Side-chain replacements in a minibinder against Prophage PssSM-03

Our target was Prophage PssSM-03, from Pseudomonadaceae, with this sequence: MTAEFDIALFLRPVLKGAHATQQRHIRQAERMHEVIRERWGCATPWFWREKHVRWFLEHYLRCSAPVTIYYYELTAGLIRRRKAKVVVA

The starting minibinder had this sequence: MSPEELIKEVMEEIKKEVGIEVEDGDQYPDMIELENKKTGRILSLIYLKNRKRIYILVLDKNDKILEEKVVSENVSKEELIKKAREMVKVFKQ

Co-folded model of the target and the binder:
């Protein structure tokens, strides 16, 4: 068993909406983490740069249905927000 | 009327008539979703501007697409409502 990064905990500060919606984002982020780690060796999403995310969306998913890519784009947006973490004044 | 306004209006009408407990899912200008609180199924209307199409989807709780319909961005409100109503049967299960 490889060490597991807790994607759900990582996304928790930016997850909103109904339970199924949150689980979709978590599952998609877990898939991105697995694939990017395998391709690039990034241990966690904290090491992702735009080239990793763009490769996943544009090349890894290149044969996927348009709506599938759209859903992953939404999840990528949440990951970017989590990494940037907006400070509420 | 823009496609973004159209999907919002259609989903508001579906929400009033669906007759089950629902919760709002993700909401963006180009996407409106409802969740069936009992089953976790999702009814989704998505406007993909680059494809000039509106997608009508029912997803299960594990993100499997159970049903998909595609219409032109120029679809009438009446036709989009009709298509969405056809999907409600699957969404409610």
């Amino acid at each position: 068993m490889t060490a597991e990064f807790d994607i759900a905990l990582f996304l928790r500060p930016v997850l909103k909406g109904a339970h199924a919606t949150q689980q979709r984002h978590i599952r998609q982020a877990e898939r991105m983490h697995e694939v990017i780690r395998e391709r690039w060796g990034c241990a966690t999403p904290w090491f992702w740069r735009e080239k990793h995310v763009r490769w996943f969306l544009e090349h890894y998913l290149r044969c996927s249905a348009p709506v599938t890519i759209y859903y992953y784009e939404l999840t990528a947006g949440l990951i970017r927000r989590r990494k940037a973490k907006v400070v509420v004044a | 009327m823009s496609p973004e306004e159209l999907i919002k209006e259609v989903m508001e009408e579906i929400k009033k008539e669906v007759g089950i407990e629902v919760e709002d899912g993700d909401q963006y200008p180009d996407m409106i979703e409802l969740e069936n609180k009992k089953t976790g199924r999702i009814l989704s209307l998505i406007y993909l501007k680059n494809r000039k199409r509106i997608y009508i989807l029912v997803l299960d709780k594990n993100d499997k697409i159970l049903e998909e319909k595609v219409v032109s961005e120029n679809v009438s409100k009446e036709e989009l409502i009709k298509k969405a109503r056809e999907m409600v049967k699957v969404f409610k299960q």

All the structures and binding effects that follow came from computation, and none was measured.

The first variant put aspartate in place of Glu33, on the binder's second strand, where glutamate formed a salt bridge with target Arg24 and a hydrogen bond with target Tyr71. It was predicted to bind less avidly than the reference, meaning the best design so far, here the starting one. Aspartate kept both bonds and leaned against Tyr71, while binder Leu57 lost that ring and binder Glu35 gained a bond to the backbone of target Thr21. Perhaps the shorter side chain held its partners only by shifting its neighbours.

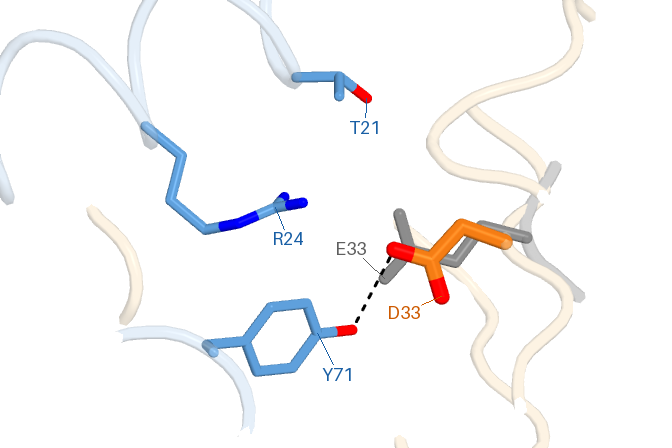
Aspartate in place of Glu33, with the old side chain gray, the new one orange, and target Thr21, Arg24 and Tyr71 blue. These views use one predicted model apiece and draw its polar contacts as dashes; the text counts only contacts that most of the models share.

Next came proline in place of Asp26, a first-strand residue that touched target Thr21, paired with Arg24 and hydrogen-bonded to His25. Versus the reference, this was predicted to be about as good a binder, and it was not kept. Proline retained only Thr21, while binder Met31 reached target Leu74. Either the polar contacts mattered little or the new packing offset their loss.

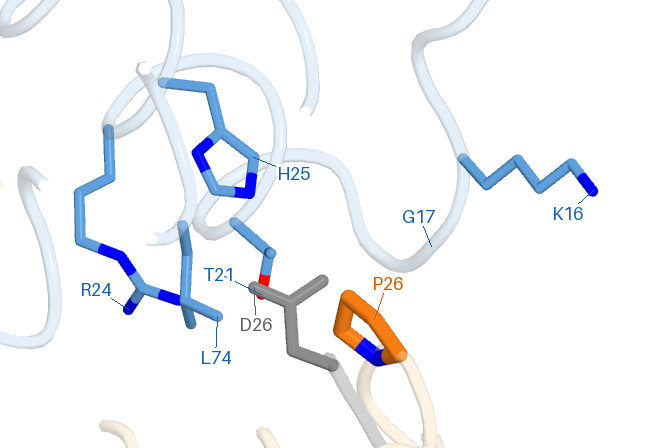
Proline in place of Asp26, near target Thr21, Arg24 and His25.

On the third strand, valine went in place of Ile46, which lay against target Val67, Tyr70 and Tyr71. The prediction was a far worse binder. No bound arrangement could be modelled reliably, so we can only infer that this hydrophobic patch needed the full shape of isoleucine.

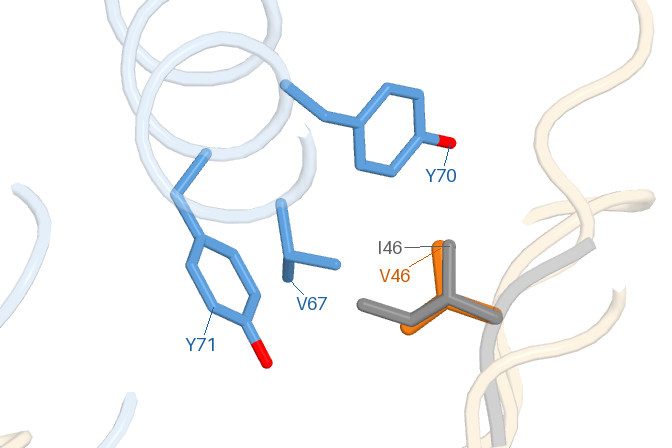
Valine in place of Ile46, with target Val67, Tyr70 and Tyr71.

Leucine in place of Tyr28 changed a first-strand residue that rested on target Leu74. Introducing it was expected to lower binding. Leucine still touched Leu74, joined by binder Met31, but binder Glu35 lost its contact with target Ala18 and its bond to the Ala20 backbone. A longer side chain with a polar tip may have suited the site better.

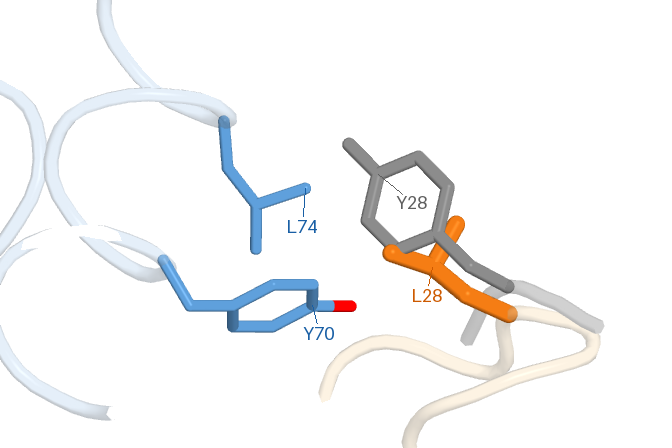
Leucine in place of Tyr28, beside target Tyr70 and Leu74.

In a binder loop, isoleucine went in place of Asp30, which both touched target Tyr70 and hydrogen-bonded to it. Predicted binding moved sharply downward. The complex was too uncertain to read, but isoleucine's side chain cannot make that bond, a plausible cause.

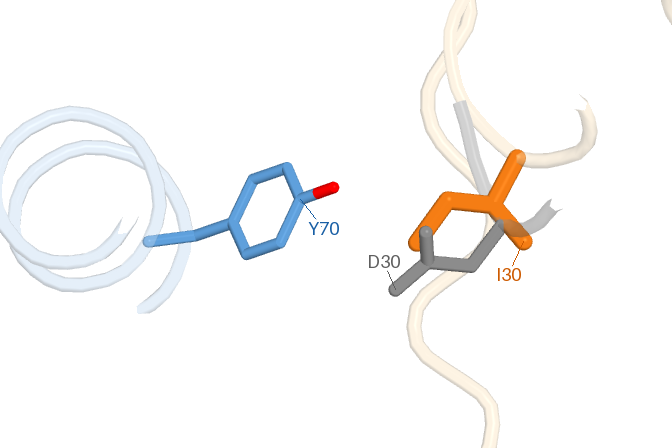
Isoleucine in place of Asp30, beside target Tyr70.

Then came alanine in place of Tyr55, whose ring reached from the fourth strand to target Val67. This variant bound far worse in the prediction. It had no dependable placement on the target, possibly because a methyl group could not cover Val67 as the ring had.

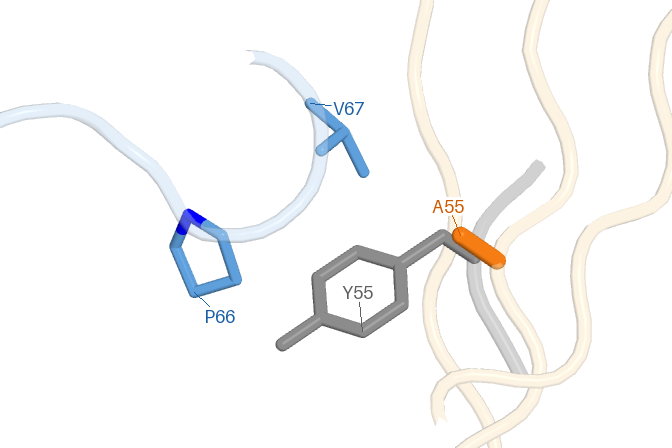
Alanine in place of Tyr55, with target Pro66 and Val67.

Glutamine in place of Asp63 altered a loop residue that lay against target Arg24 and formed a salt bridge with Arg27. The variant was expected to bind less avidly than the reference. Glutamine hydrogen-bonded to Arg24 but gave up Arg27, and binder Glu35 again lost contacts at target Ala18 and Ala20. The neutral bond was probably a poor substitute for the charge pair.

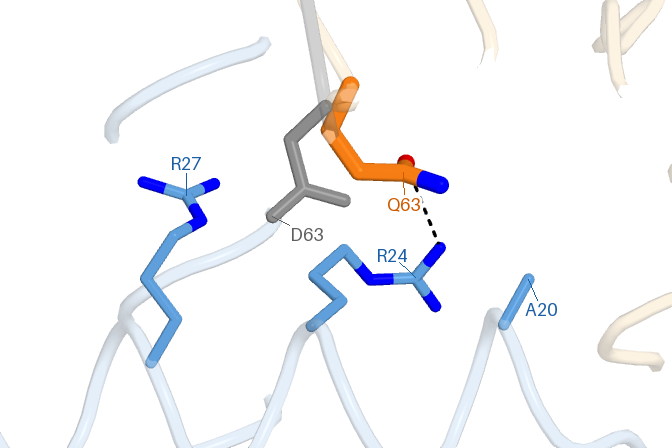
Glutamine in place of Asp63, near target Ala20, Arg24 and Arg27.

Back on the third strand, valine went in place of Ser44, a hydrogen-bond partner of target Tyr71. Against the reference, this was computed to be much the weaker binder. No trustworthy complex emerged. Valine lacks the hydroxyl and adds branched bulk, and either could have been responsible.

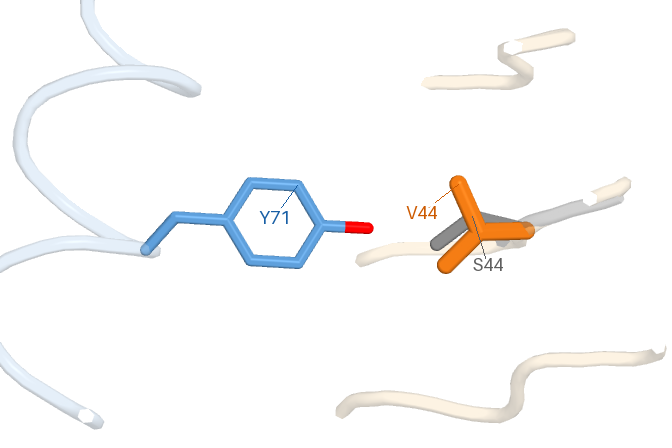
Valine in place of Ser44, beside target Tyr71.

Lysine in place of Asn62 changed a loop residue that only grazed target Arg27. The prediction was a neutral change, and the starting design remained the reference. Lysine likewise just brushed Arg27, and binder Met31 picked up target Leu74. Position 62 was probably too peripheral for its charge to matter.

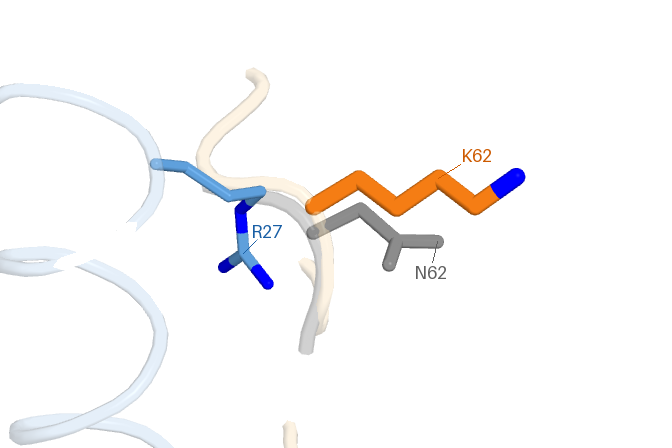
Lysine in place of Asn62, near target Arg27.

The next variant had arginine in place of Tyr28, the first-strand neighbour of target Leu74. Introducing it was predicted to raise binding greatly, and this became the reference. Arginine kept the Leu74 contact and added a hydrogen bond to target Tyr70. Binder Met31 also met Leu74, while binder Asp26 lost its polar contacts and binder Glu35 left target Ala18. The likely advantage was a hydrocarbon stem for packing, with a polar head that reached Tyr70.

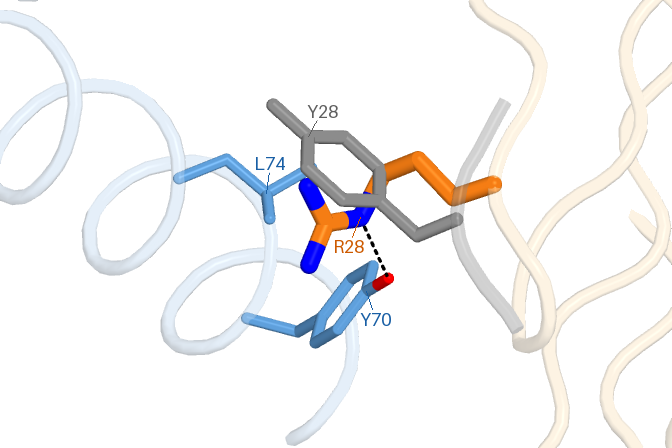
Arginine in place of Tyr28, beside target Tyr70 and Leu74.

With Arg28 carried forward, histidine went in place of Ile46, the third-strand residue facing target Val67, Tyr70 and Tyr71. The direction of predicted binding was steeply downward. The binder could not be placed with confidence. A flat, polar ring presumably fitted this hydrophobic site poorly, and the valine result suggested that shape mattered too.

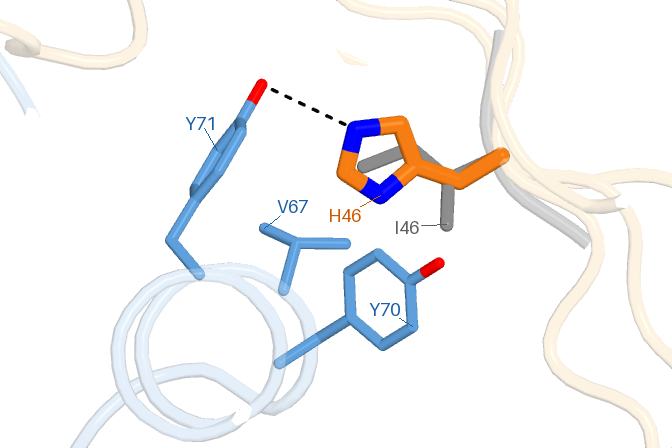
Histidine in place of Ile46, with target Val67, Tyr70 and Tyr71.

Tryptophan in place of Arg51 changed a loop contact with target Pro66. As modelled, the variant bound worse. Tryptophan still lay on Pro66, but target Val67 traded binder Ile46 for Leu48, and binder Ile42 settled against target Ala20. The bulky ring may have nudged the sheet out of its preferred fit.

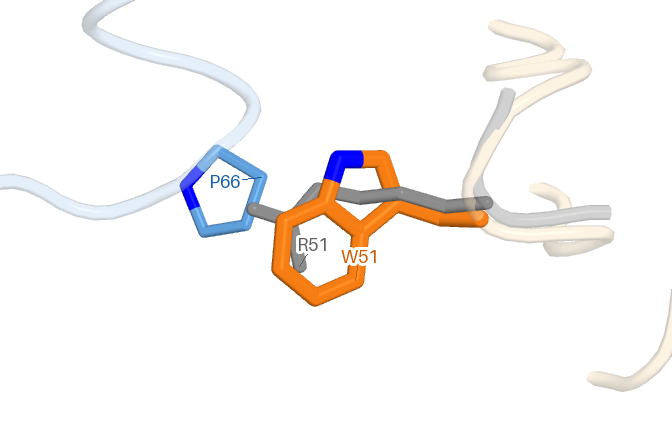
Tryptophan in place of Arg51, beside target Pro66.

Glutamate then went in place of Asp63, the loop partner of target Arg24 and Arg27. This variant was predicted to bind far less avidly than the reference. It still touched Arg24, but Arg27 lost both the salt bridge and its hydrogen bond to the backbone of binder Lys61. Since the similarly long glutamine also lost the bridge, aspartate's short reach seemed important alongside its charge.

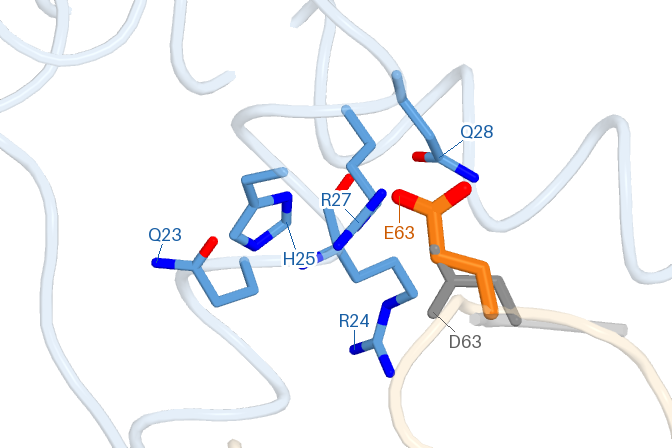
Glutamate in place of Asp63, with target Arg24, Arg27 and their neighbours.

Serine in place of Ile65 altered a loop residue in only glancing contact with target Val67 and Thr68. Compared with the reference, it was expected to be the weaker binder. Serine made no lasting contact with the target. A little hydrophobic cover may have helped, though such faint contacts hardly explained the result.

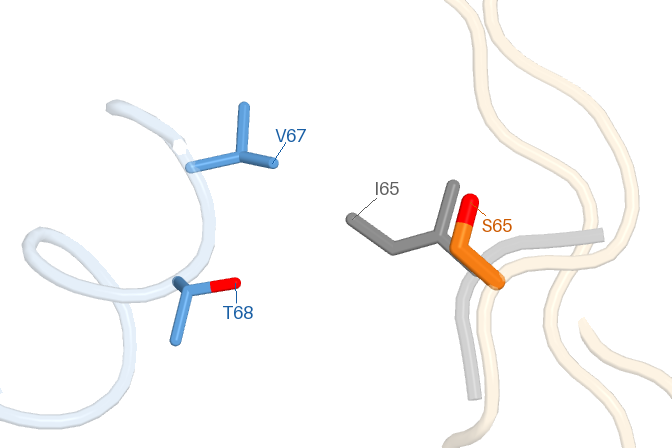
Serine in place of Ile65, near target Val67 and Thr68.

On the fourth strand, tyrosine went in place of Leu57, which sat against target Val67 and Tyr71. The computed verdict was a much worse binder. There was no reliable complex to inspect, but the large ring may simply have lacked room.

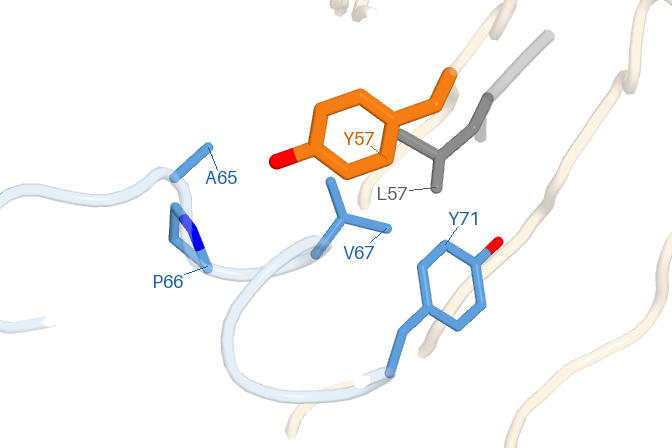
Tyrosine in place of Leu57, with target Ala65, Pro66, Val67 and Tyr71.

Threonine in place of Ile42 changed a third-strand residue that, in this reference, only skimmed target Ala20 and Arg24. Introducing it was predicted to reduce binding. Threonine kept just a faint touch on Arg24. Being smaller and more polar, it perhaps shielded Ala20 less well, although the contacts offered little evidence.

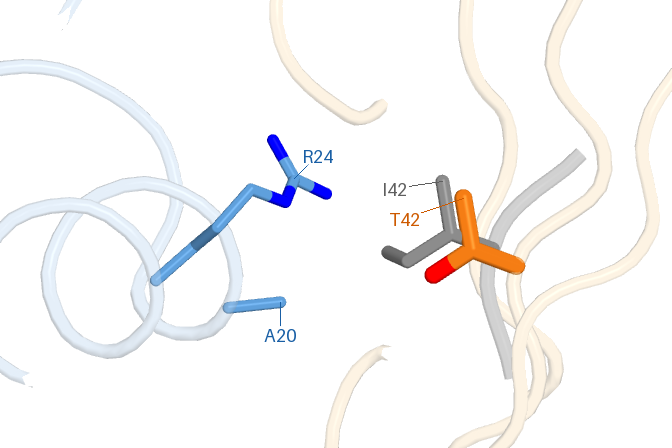
Threonine in place of Ile42, near target Ala20 and Arg24.

Along the same strand, valine went in place of Leu48, which covered target Pro66 and Tyr70. Predicted binding fell a long way. Valine scarcely reached Tyr70 and missed Pro66, and binder Arg28 lost its hydrogen bond to Tyr70. Leucine's length probably supplied packing and also steadied that ring for its other partners.

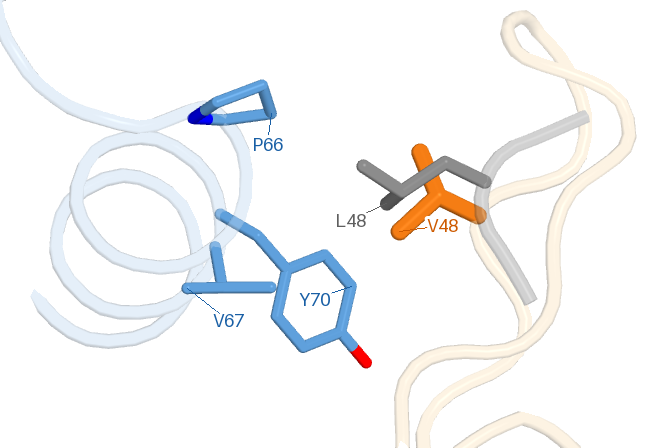
Valine in place of Leu48, with target Pro66, Val67 and Tyr70.

Another variant put proline in place of Leu57, the fourth-strand contact for target Val67 and Tyr71. It bound better in the prediction and became the reference. Proline touched only Val67, and binder Met31 left target Tyr71 and Leu74. However, binder Glu33 gained a hydrogen bond to target Thr21, while binder Tyr55 and Ile65 closed onto target Pro66 and Val67, respectively. Proline often disrupts strands, but here its compactness may have let the surfaces settle together, consistent with the tyrosine result.

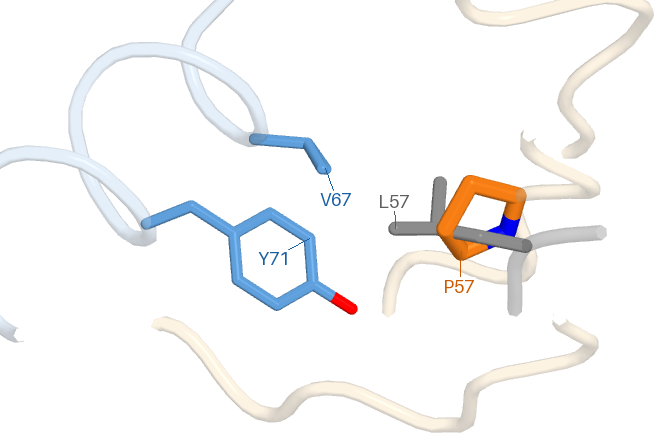
Proline in place of Leu57, beside target Val67 and Tyr71.

With Arg28 and Pro57 retained, alanine went in place of Glu35, a second-strand residue resting on target Ala20. The variant was predicted to bind more avidly than the reference, and it was kept. Alanine only brushed target Ala18 and Ala20, but binder Glu23 now touched Ala18, binder Asp24 made a backbone-to-backbone hydrogen bond with it, and binder Asp26 regained its salt bridge with target Arg24. Binder Asp26 let go of target Thr21, and binder Glu33 of target Tyr71. Trimming the side chain probably let the first strand approach the target's loop.

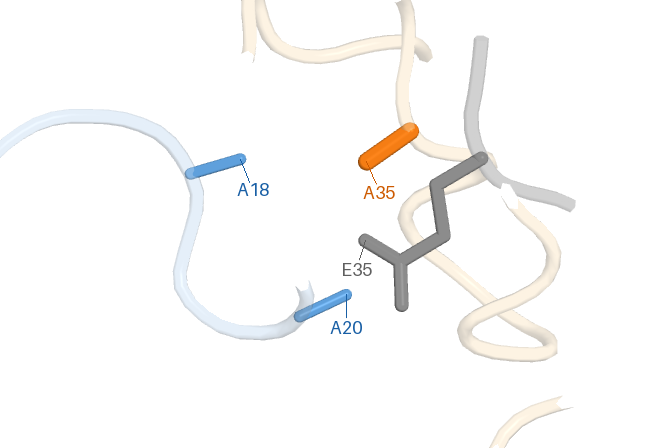
Alanine in place of Glu35, near target Ala18 and Ala20.

The best design overall therefore carried Arg28, Ala35 and Pro57. Its interface was modelled with confidence, and it was predicted to bind far better than the start. Its sequence was: MSPEELIKEVMEEIKKEVGIEVEDGDQRPDMIELANKKTGRILSLIYLKNRKRIYIPVLDKNDKILEEKVVSENVSKEELIKKAREMVKVFKQ

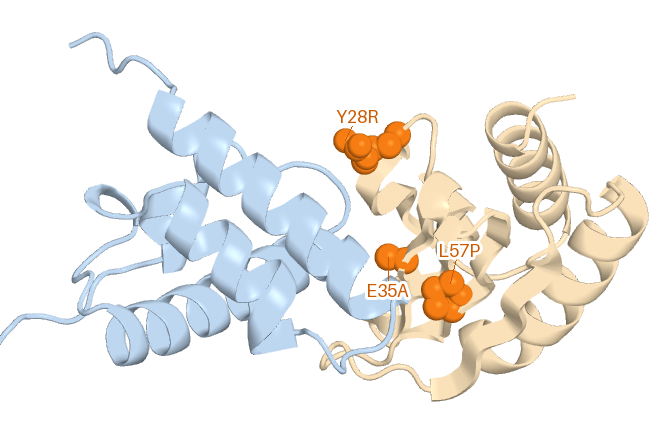
The whole final complex, with the target pale blue, the binder pale orange and the side chains that differ from the start as orange spheres.

So what did this target want from a binder? Over its helical patch of Pro66, Val67, Tyr70 and Tyr71, the predictions favored closely fitted hydrophobic side chains: binder Ile46, Leu48 and Tyr55, with a compact proline at 57. They also favored hydrogen-bond partners for the target's tyrosines, namely binder Ser44 for Tyr71, and binder Asp30 and Arg28 for Tyr70, with the arginine also covering target Leu74. The target's Arg24 and Arg27 were best met by acids of particular lengths, glutamate at binder position 33 and aspartate at 63. Near target Ala18, a small residue at binder position 35 was preferred, and at the edges, isoleucine at binder positions 42 and 65.

Binder positions 26 and 62 tolerated the replacement tried at each. Elsewhere on the binder, the predictions argued against shortening 46, 48 or 55, putting histidine at 46 or large rings at 51 or 57, lengthening 63, and trading the polar groups at 30 and 44 for branched hydrocarbon.